Side-chain substitutions in a minibinder against a DUF1795 protein

The target was a DUF1795 domain-containing protein from Microcoleaceae, a family of cyanobacteria, and the sequence used may be just one domain of it.

Target sequence: MKKFLTILASTIAIATPTLFVDHTTLLAQAQTQESQLKTHAIGNLTFKAPRNWLENPRGASANSLHLHNKKFPDRGGGFAPKGLIRVLATISEENLETAMKPSSREIPKTTIKTERLTINGKKAVRLYESYDDGFPAGIVTYVATGKKETIMLQTLYSDSDTEKQVQQIQDSIRITK

Starting binder, 63 residues: VSRAELERRYAELRAEFYELLLANQREAVGDGRASQAKARRRHRRMMRLLDEMHEKYPELVGQ

Here is the predicted structure of the unmutated complex.
């Protein structure tokens, strides 16, 4: 359904001083949002996330990076709180096909959309996933960064308000060299 | 509204969420376009249920 997207495009843009103020506000918000982003790197993969997100040192290594936008609750057992996002990035010494295979330790999942794409000349697959534990939703990108090297970026979330931000993080993925 | 009634209403939302999840799991035999399209429709409903749980029952969601 395109009705919500059409609201911004067709009738408001030109006619009123309020629209001019809205354009100025939107531009300022975009510039502020961009300056509030930090570039993270793992191997030759980079992505952008808000500067104030928390890096988890226990998950950090040369081959892995963990971010979250809020402190995790002390106790599990239910759905993740509203607004909580977790980012996990890992390097594996596997080709793309092998890196994408489910492991016996993974929670059960359903793939609801598969995208095949190219990121800076590298073959990539993006999976939109549904889970039955903690975080009910995720977007995961696997990038073939070498013959036997794949970098994965996983973003997990629990509500529809965070979905756009998660997509923006995924869309910011770049491969250097 | 009593605590017991709030818990009952929340449980109804969770039950519908899990019913949709189980339907997706039963039907996720292949990765075909039609199978994923149906799974996406159920997933959008599941996300709306989660949004309602977060909005109306925030103290129960993490339990």
């Amino acid at each position: 359904m395109k009705k919500f997207l059409t609201i911004l495009a067709s009738t408001i843009a030109i006619a009123t001083p309020t629209l001019f103020v809205d354009h100025t506000t939107l531009l300022a918000q975009a510039q502020t949002q961009e300056s509030q982003l930090k570039t993270h790197a793992i191997g030759n993969l980079t992505f952008k996330a808000p500067r104030n997100w928390l890096e988890n040192p226990r998950g950090a290594s040369a081959n892995s990076l963990h971010l979250h936008n809020k402190k995790f609750p002390d106790r599990g057992g239910g759905f993740a709180p509203k607004g909580l996002i977790r980012v996990l990035a890992t390097i594996s010494e596997e080709n793309l096909e092998t890196a994408m295979k489910p492991s016996s330790r993974e929670i059960p999942k359903t793939t609801i959309k598969t995208e095949r794409l190219t990121i800076n000349g590298k073959k990539a697959v993006r999976l939109y996933e549904s889970y039955d534990d903690g975080f009910p939703a995720g977007i995961v990108t696997y990038v073939a960064t070498g013959k036997k090297e794949t970098i994965m970026l996983q973003t997990l979330y629990s509500d529809s308000d965070t979905e756009k931000q998660v997509q923006q993080i995924q869309d910011s993925i770049r491969i250097t060299k | 509204v009593s605590r017991a009634e709030l818990e009952r209403r929340y449980a109804e939302l969770r039950a519908e969420f899990y019913e949709l999840l189980l339907a997706n799991q039963r039907e996720a035999v292949g990765d075909g376009r039609a199978s994923q399209a149906k799974a996406r429709r159920r997933h959008r409903r599941m996300m709306r249920l989660l949004d309602e749980m977060h909005e109306k029952y925030p103290e129960l969601v993490g339990q």

The site on the target combined strand residues, including T110 to T114, S130 and Y157, with loops carrying F79 to K82, D132, P136 and D159, and a helix bearing S160. The binder met it with two helices and a C-terminal tail. All structures and binding effects described here came from prediction, with none measured in a laboratory. Each variant was built on the current lead, the best design up to that point, and compared with it.

R14M left the design a much weaker binder in the prediction. R14, in the binder's first helix, had only grazed target F79, and with methionine there no reliable pose emerged. So faint a contact did not explain the loss, although arginine's charge may have mattered.

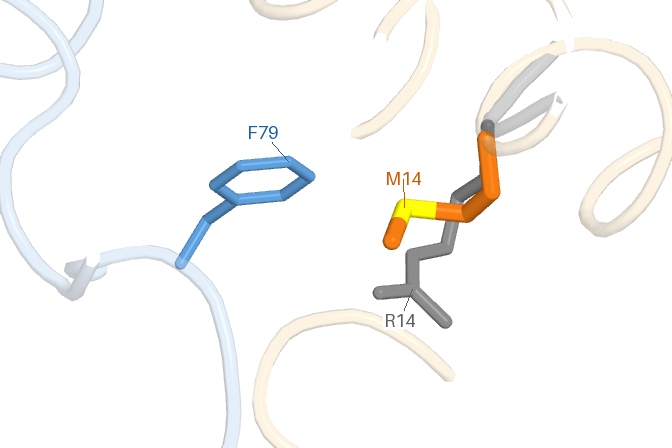
R14M laid onto the lead's pose near target F79, with the old side chain in gray, the new one in orange and target residues in blue. Dashes in these pictures mark polar contacts in a single prediction; a bond that most other predictions lack is treated as absent in the text.

With D51L/H54A, the binder was predicted to hold the target far less firmly. In the second helix, D51 had hydrogen-bonded to target S160, while H54 had rested against target P81 and K82 and bonded to the S158 backbone. Neither new side chain could form such bonds, and the complex became uncertain. Removing the like-charge pairing of D51 with target D159 was not enough to compensate.

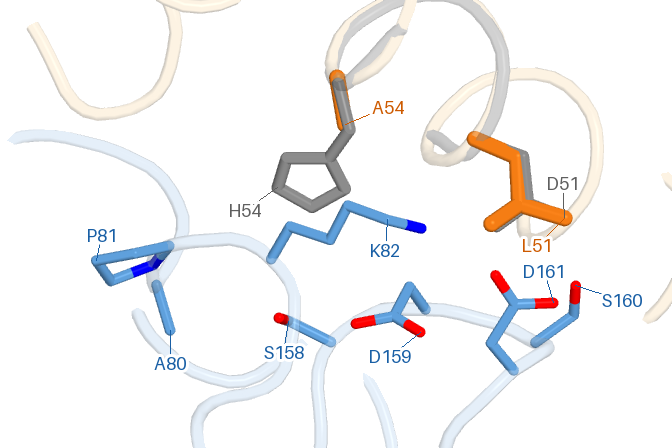
D51L/H54A laid onto the lead's pose, beside target P81, K82 and S158 to S160.

Taken alone, H54L was expected to bind far less tightly than the current lead. The model found no dependable placement for it. Leucine offered bulk but lacked the flat ring and the nitrogen that bonded to target S158, suggesting that this position needed more than hydrophobic filling.

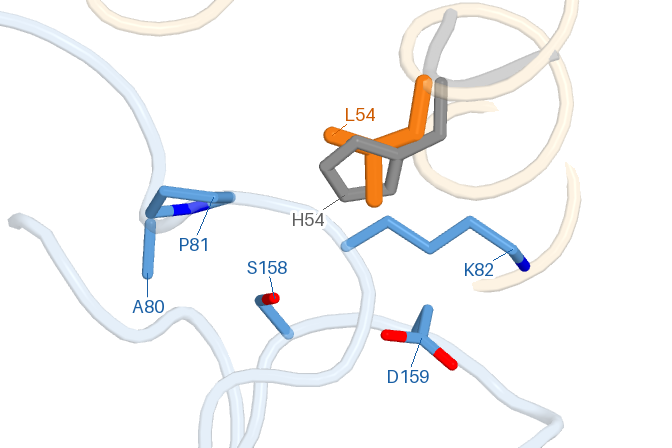
H54L laid onto the lead's pose, near target P81, K82 and S158.

For the L21I/H43R variant, predicted binding deteriorated. Binder L21 had leaned on target D132, and H43 had sat against target I112, S130 and A137, hydrogen-bonding to S130. Arginine may have been too long for that spot, but the pose was uncertain and the branched isoleucine could also have been responsible.

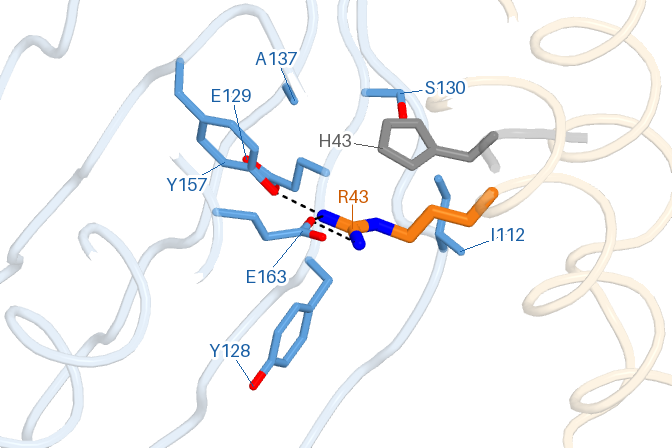
H43R with target I112, S130 and A137.

M46L/M47G made the design a much weaker binder by prediction, with no trustworthy pose. In the second helix, M46 had just brushed target S130, whereas M47 had lain against target Y157 and D159. Glycine removed that side chain and tends to loosen helices, making it the likelier cause, though the two were not separated.

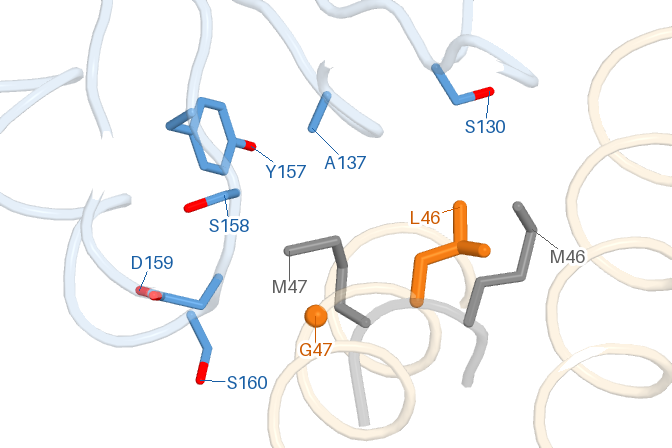
M46L/M47G with target S130, Y157 and D159.

With Y18H, the modelled binder held the target about as firmly as before. The first-helix tyrosine had scarcely reached target F79 and D132, while histidine lay against D132 and hydrogen-bonded to it. Binder H43 also gained a bond to target E163, but binder Q36 lost contacts along the target's I112 to T114 strand. Gains and losses may have cancelled, and the lead was unchanged.

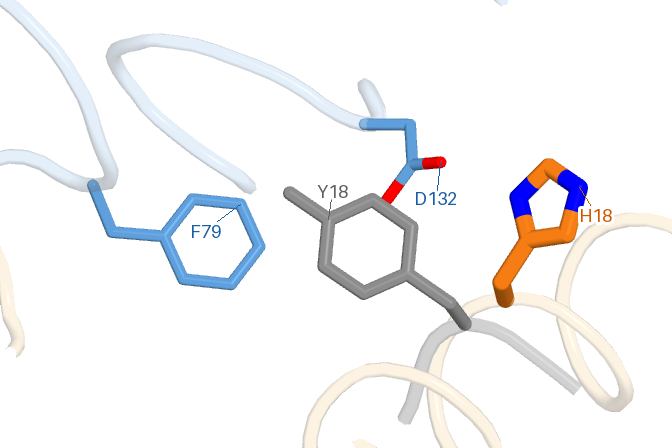
Y18H with target F79 and D132.

On its own, L21M was expected to bind about as tightly as the current lead. Methionine touched target D132 just as leucine had, so one nonpolar side chain apparently served as well as the other. The substitution was not kept.

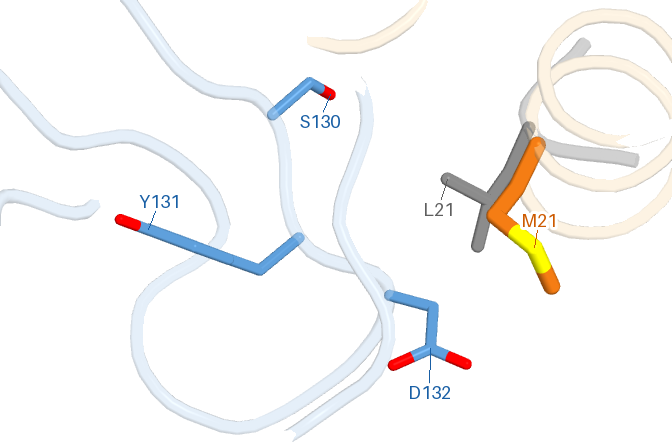
L21M with target S130, Y131 and D132.

For the F17M/G30R variant, predicted binding improved greatly. Binder F17 had contacted target F79 and P136, while M17 touched only F79. Position 30 made no lasting contact with the target as either residue, so the contacts did not account for the gain. Flexible methionine may have fitted better beside F79, or replacing glycine may have steadied the first helix. Neither was tested alone, and both were carried forward in the new lead.

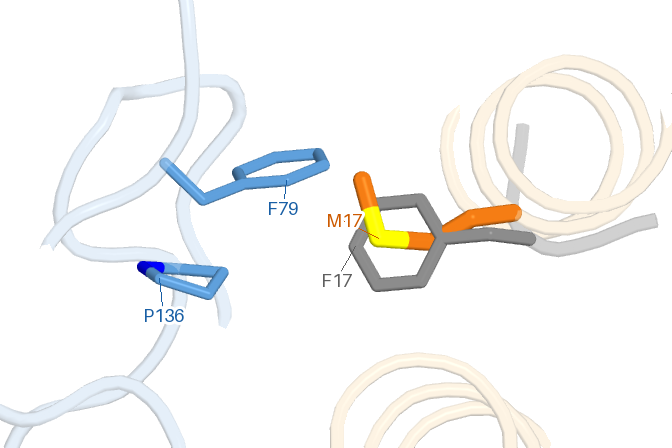
F17M with target F79 and P136.

M47L left the design a far weaker binder in the model. Leucine kept methionine's contacts with target Y157 and D159 and added one with E163, so the extra contact brought no net benefit. A branched side chain may have fitted this surface less well than slender methionine, or crowded the acidic groups nearby.

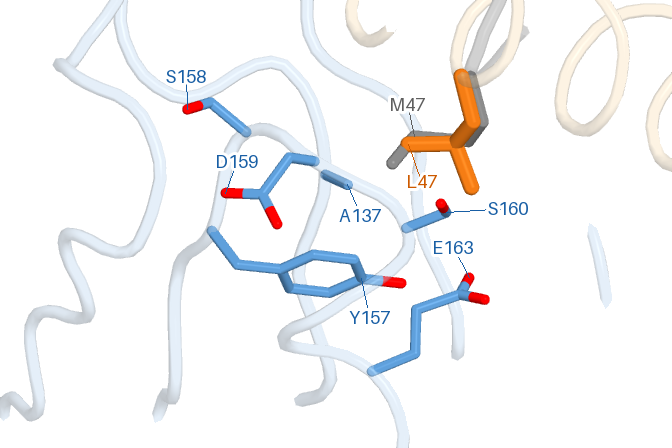
M47L with target Y157, D159 and E163.

With A39T/V61L, the binder was predicted to grip the target much less firmly, and its position became unclear. Binder A39 had met target I112, while V61 in the tail had nestled against target F79 and formed a backbone hydrogen bond with it. Threonine is less suited to a helix than alanine, and a longer leucine might have disturbed the tail's pairing. Either could have contributed.

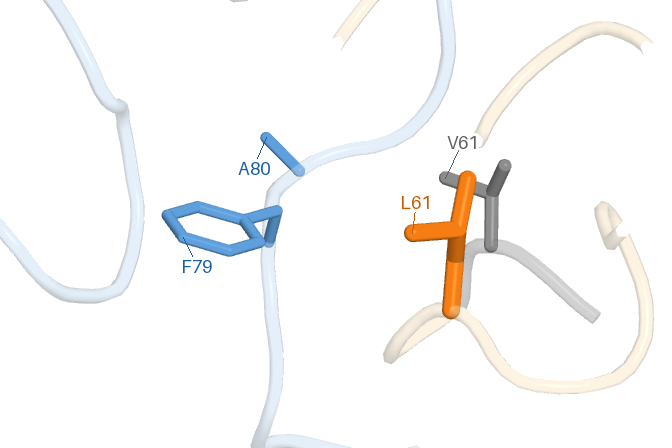
V61L with target F79 and A80.

The Q25F/Q36T variant was expected to bind far less tightly than the current lead. Phenylalanine turned binder Q25's faint touch on target P108 into a firmer contact. However, binder Q36 had stretched along target T111 to K113 and hydrogen-bonded to T114, and the shorter threonine made no sustained contact. That lost reach was a plausible cause, despite a new bond from binder S35 to the target I112 backbone.

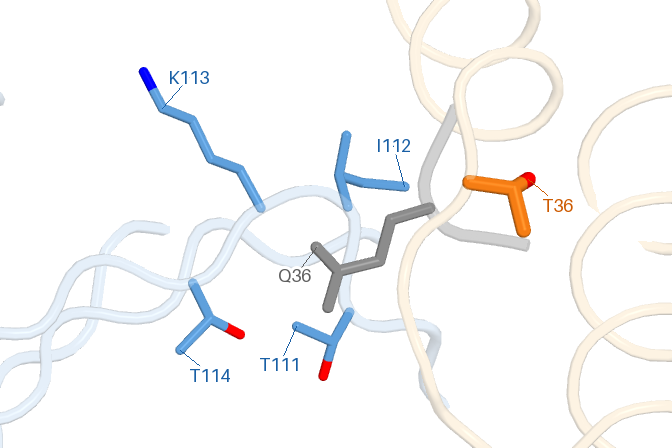
Q36T with target T111 to T114.

For the H54D/V61K variant, computed binding deteriorated sharply and no pose was well supported. In the current lead, H54 bonded to both the backbone and side chain of target S158. Aspartate removed the ring and introduced a negative charge near target D159, while lysine replaced the compact valine beside target F79. Both changes plausibly suited their surroundings poorly.

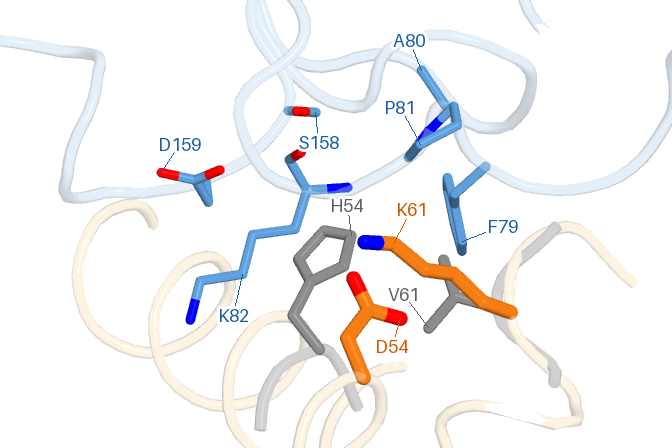
H54D/V61K with target F79, P81, K82, S158 and D159.

Y10F/L50F produced a much weaker predicted binder. Binder F10 pressed on target F79, which tyrosine had hardly met, and F50 added target S158 to leucine's contacts with F79 and P136. Meanwhile binder M17 lost F79, Q36 lost target I112 and K113, and L21 and Q25 gained contacts with target K109. The added bulk at position 50 may have pushed the helices out of place, though it was not tested alone.

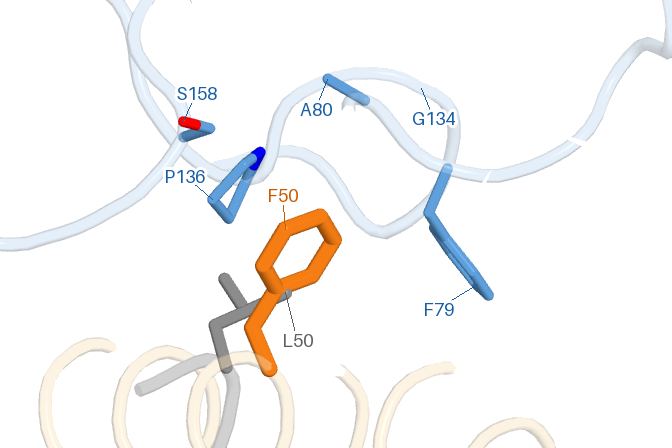
L50F with target F79, P136 and S158.

With Q36P/H54F, the binder was expected to hold the target far less firmly, and the model could not settle its placement. Proline removed binder Q36's bond to target T114 and may have distorted the second helix. Phenylalanine kept a ring at position 54 but could not hydrogen-bond to target S158, echoing the limitation of leucine there.

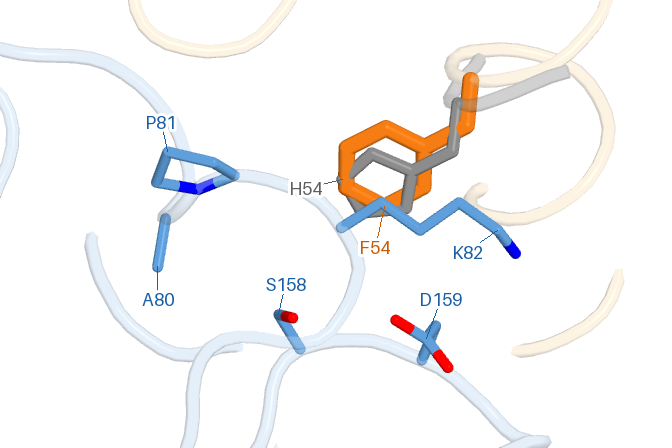
H54F with target P81, K82 and S158.

The Y18F/Q63E variant was predicted to bind less tightly than the current lead. Without its hydroxyl, binder residue 18 lost its marginal contact with target D132. At the tail's end, glutamate kept glutamine's backbone bond to target G78 while adding negative charge. These small contact changes gave no clear reason for the decline.

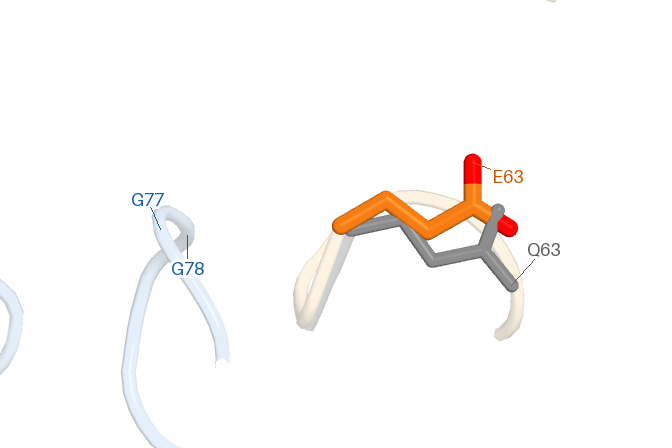
Q63E with target G77 and G78.

For the R14L variant, modelled binding deteriorated greatly, leaving no credible pose. In the current lead, binder R14 lay against target F79. Methionine and now leucine had both fared badly here, suggesting a role for arginine's length or charged tip, perhaps in supporting the binder's own fold.

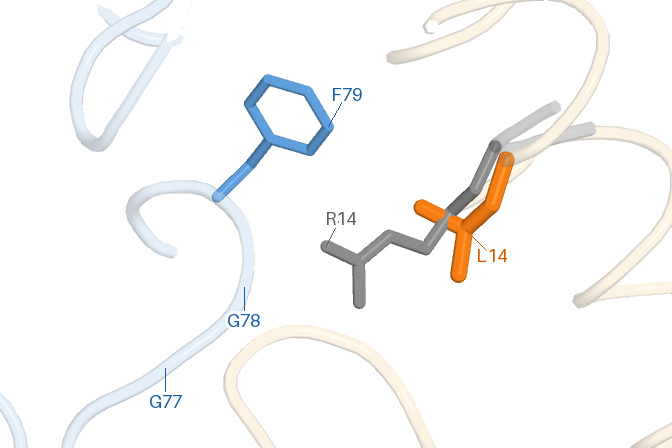
R14L with target G77, G78 and F79.

R14L/Q63R left the design a far weaker binder in the prediction. The pose shifted, and binder L14 met target D132 instead of F79. Binder R63 only skimmed target R75 to G77, giving up the backbone bond to G78, and the first helix lost contacts with target F79, D132 and T110. R14L alone had already caused a large decline, which Q63R did not rescue.

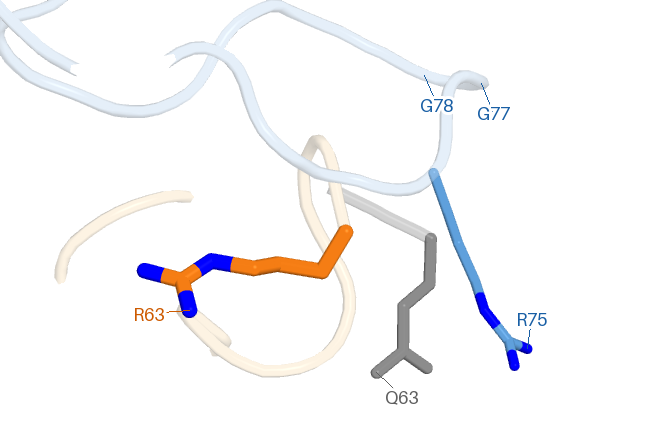
Q63R with target R75, G77 and G78.

With A39L, the binder was predicted to hold the target about as firmly as the current lead. Leucine met target I112 as alanine had. Binder L21 and L50 gained contacts, but Q36 and H43 lost their hydrogen bonds to target T114 and S130. The larger side chain seemed to be accommodated without net benefit and was not retained.

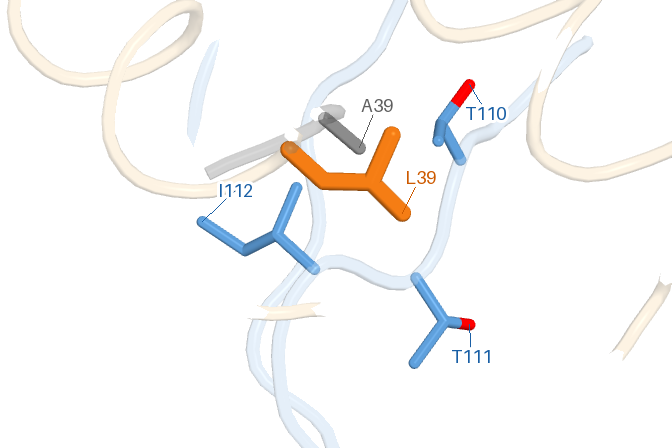
A39L with target T110, T111 and I112.

Taken alone, Q25R was expected to bind more tightly than the current lead. Binder Q25 had only lightly touched target P108 and D132, whereas arginine lay against both and formed a salt bridge with D132. Its length and positive charge probably suited this acidic loop. Binder H54 also gained a bond to the target A80 backbone, and the variant became the lead.

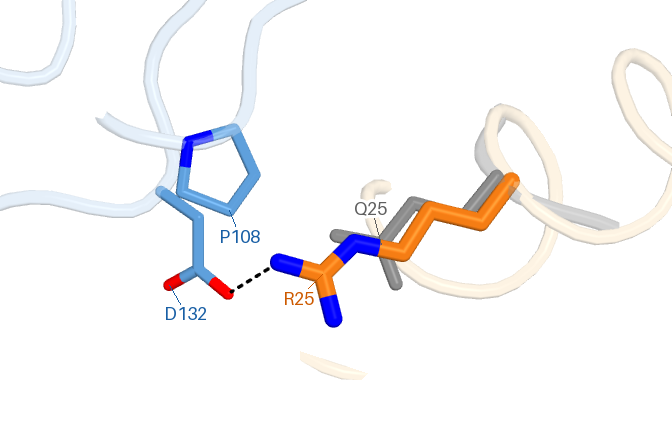
Q25R with target P108 and D132.

The best design overall was therefore F17M/Q25R/G30R. It had a confidently modelled interface and was predicted to bind far better than the starting design.

Final sequence: VSRAELERRYAELRAEMYELLLANRREAVRDGRASQAKARRRHRRMMRLLDEMHEKYPELVGQ

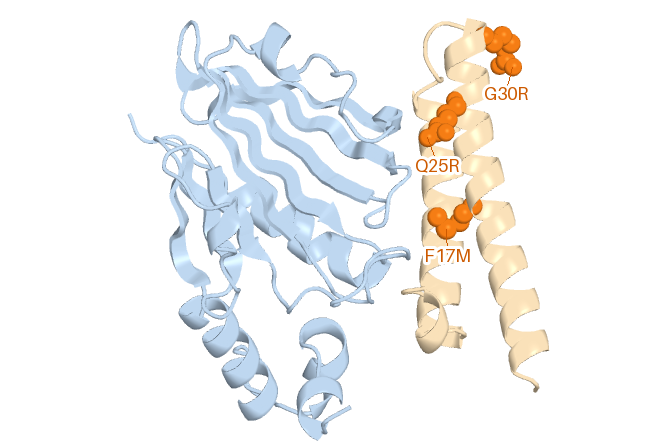
The whole final complex, with the target in pale blue, the binder in pale orange and the side chains of F17M/Q25R/G30R as orange spheres.

For this target, the predictions favored a nonpolar cluster around its F79, supplied by binder M17, L50, M53 and V61, with the tail pairing backbone to backbone. They also favored arginine at binder position 25, facing target D132, and the combination of M17 with R30, whose separate contributions remained unknown.

Along the binder's second helix, the favored design kept a long polar Q36 reaching target T114, R40 bonding to the target I112 backbone, H43 at target S130, unbranched M47 against target Y157, D51 at target S160, and a hydrogen-bonding H54 ring between target P81 and S158. Histidine at binder position 18, methionine at 21 and leucine at 39 were tolerated.

The clearest changes to avoid, each tested singly, were methionine or leucine at binder position 14 and leucine at 47 or 54. Evidence from paired substitutions also argued, less directly, against other replacements of H54, shortening Q36, enlarging L50 or V61, and putting glycine or proline in the second helix. Added contacts did not reliably improve predicted binding, especially when existing ones were lost elsewhere.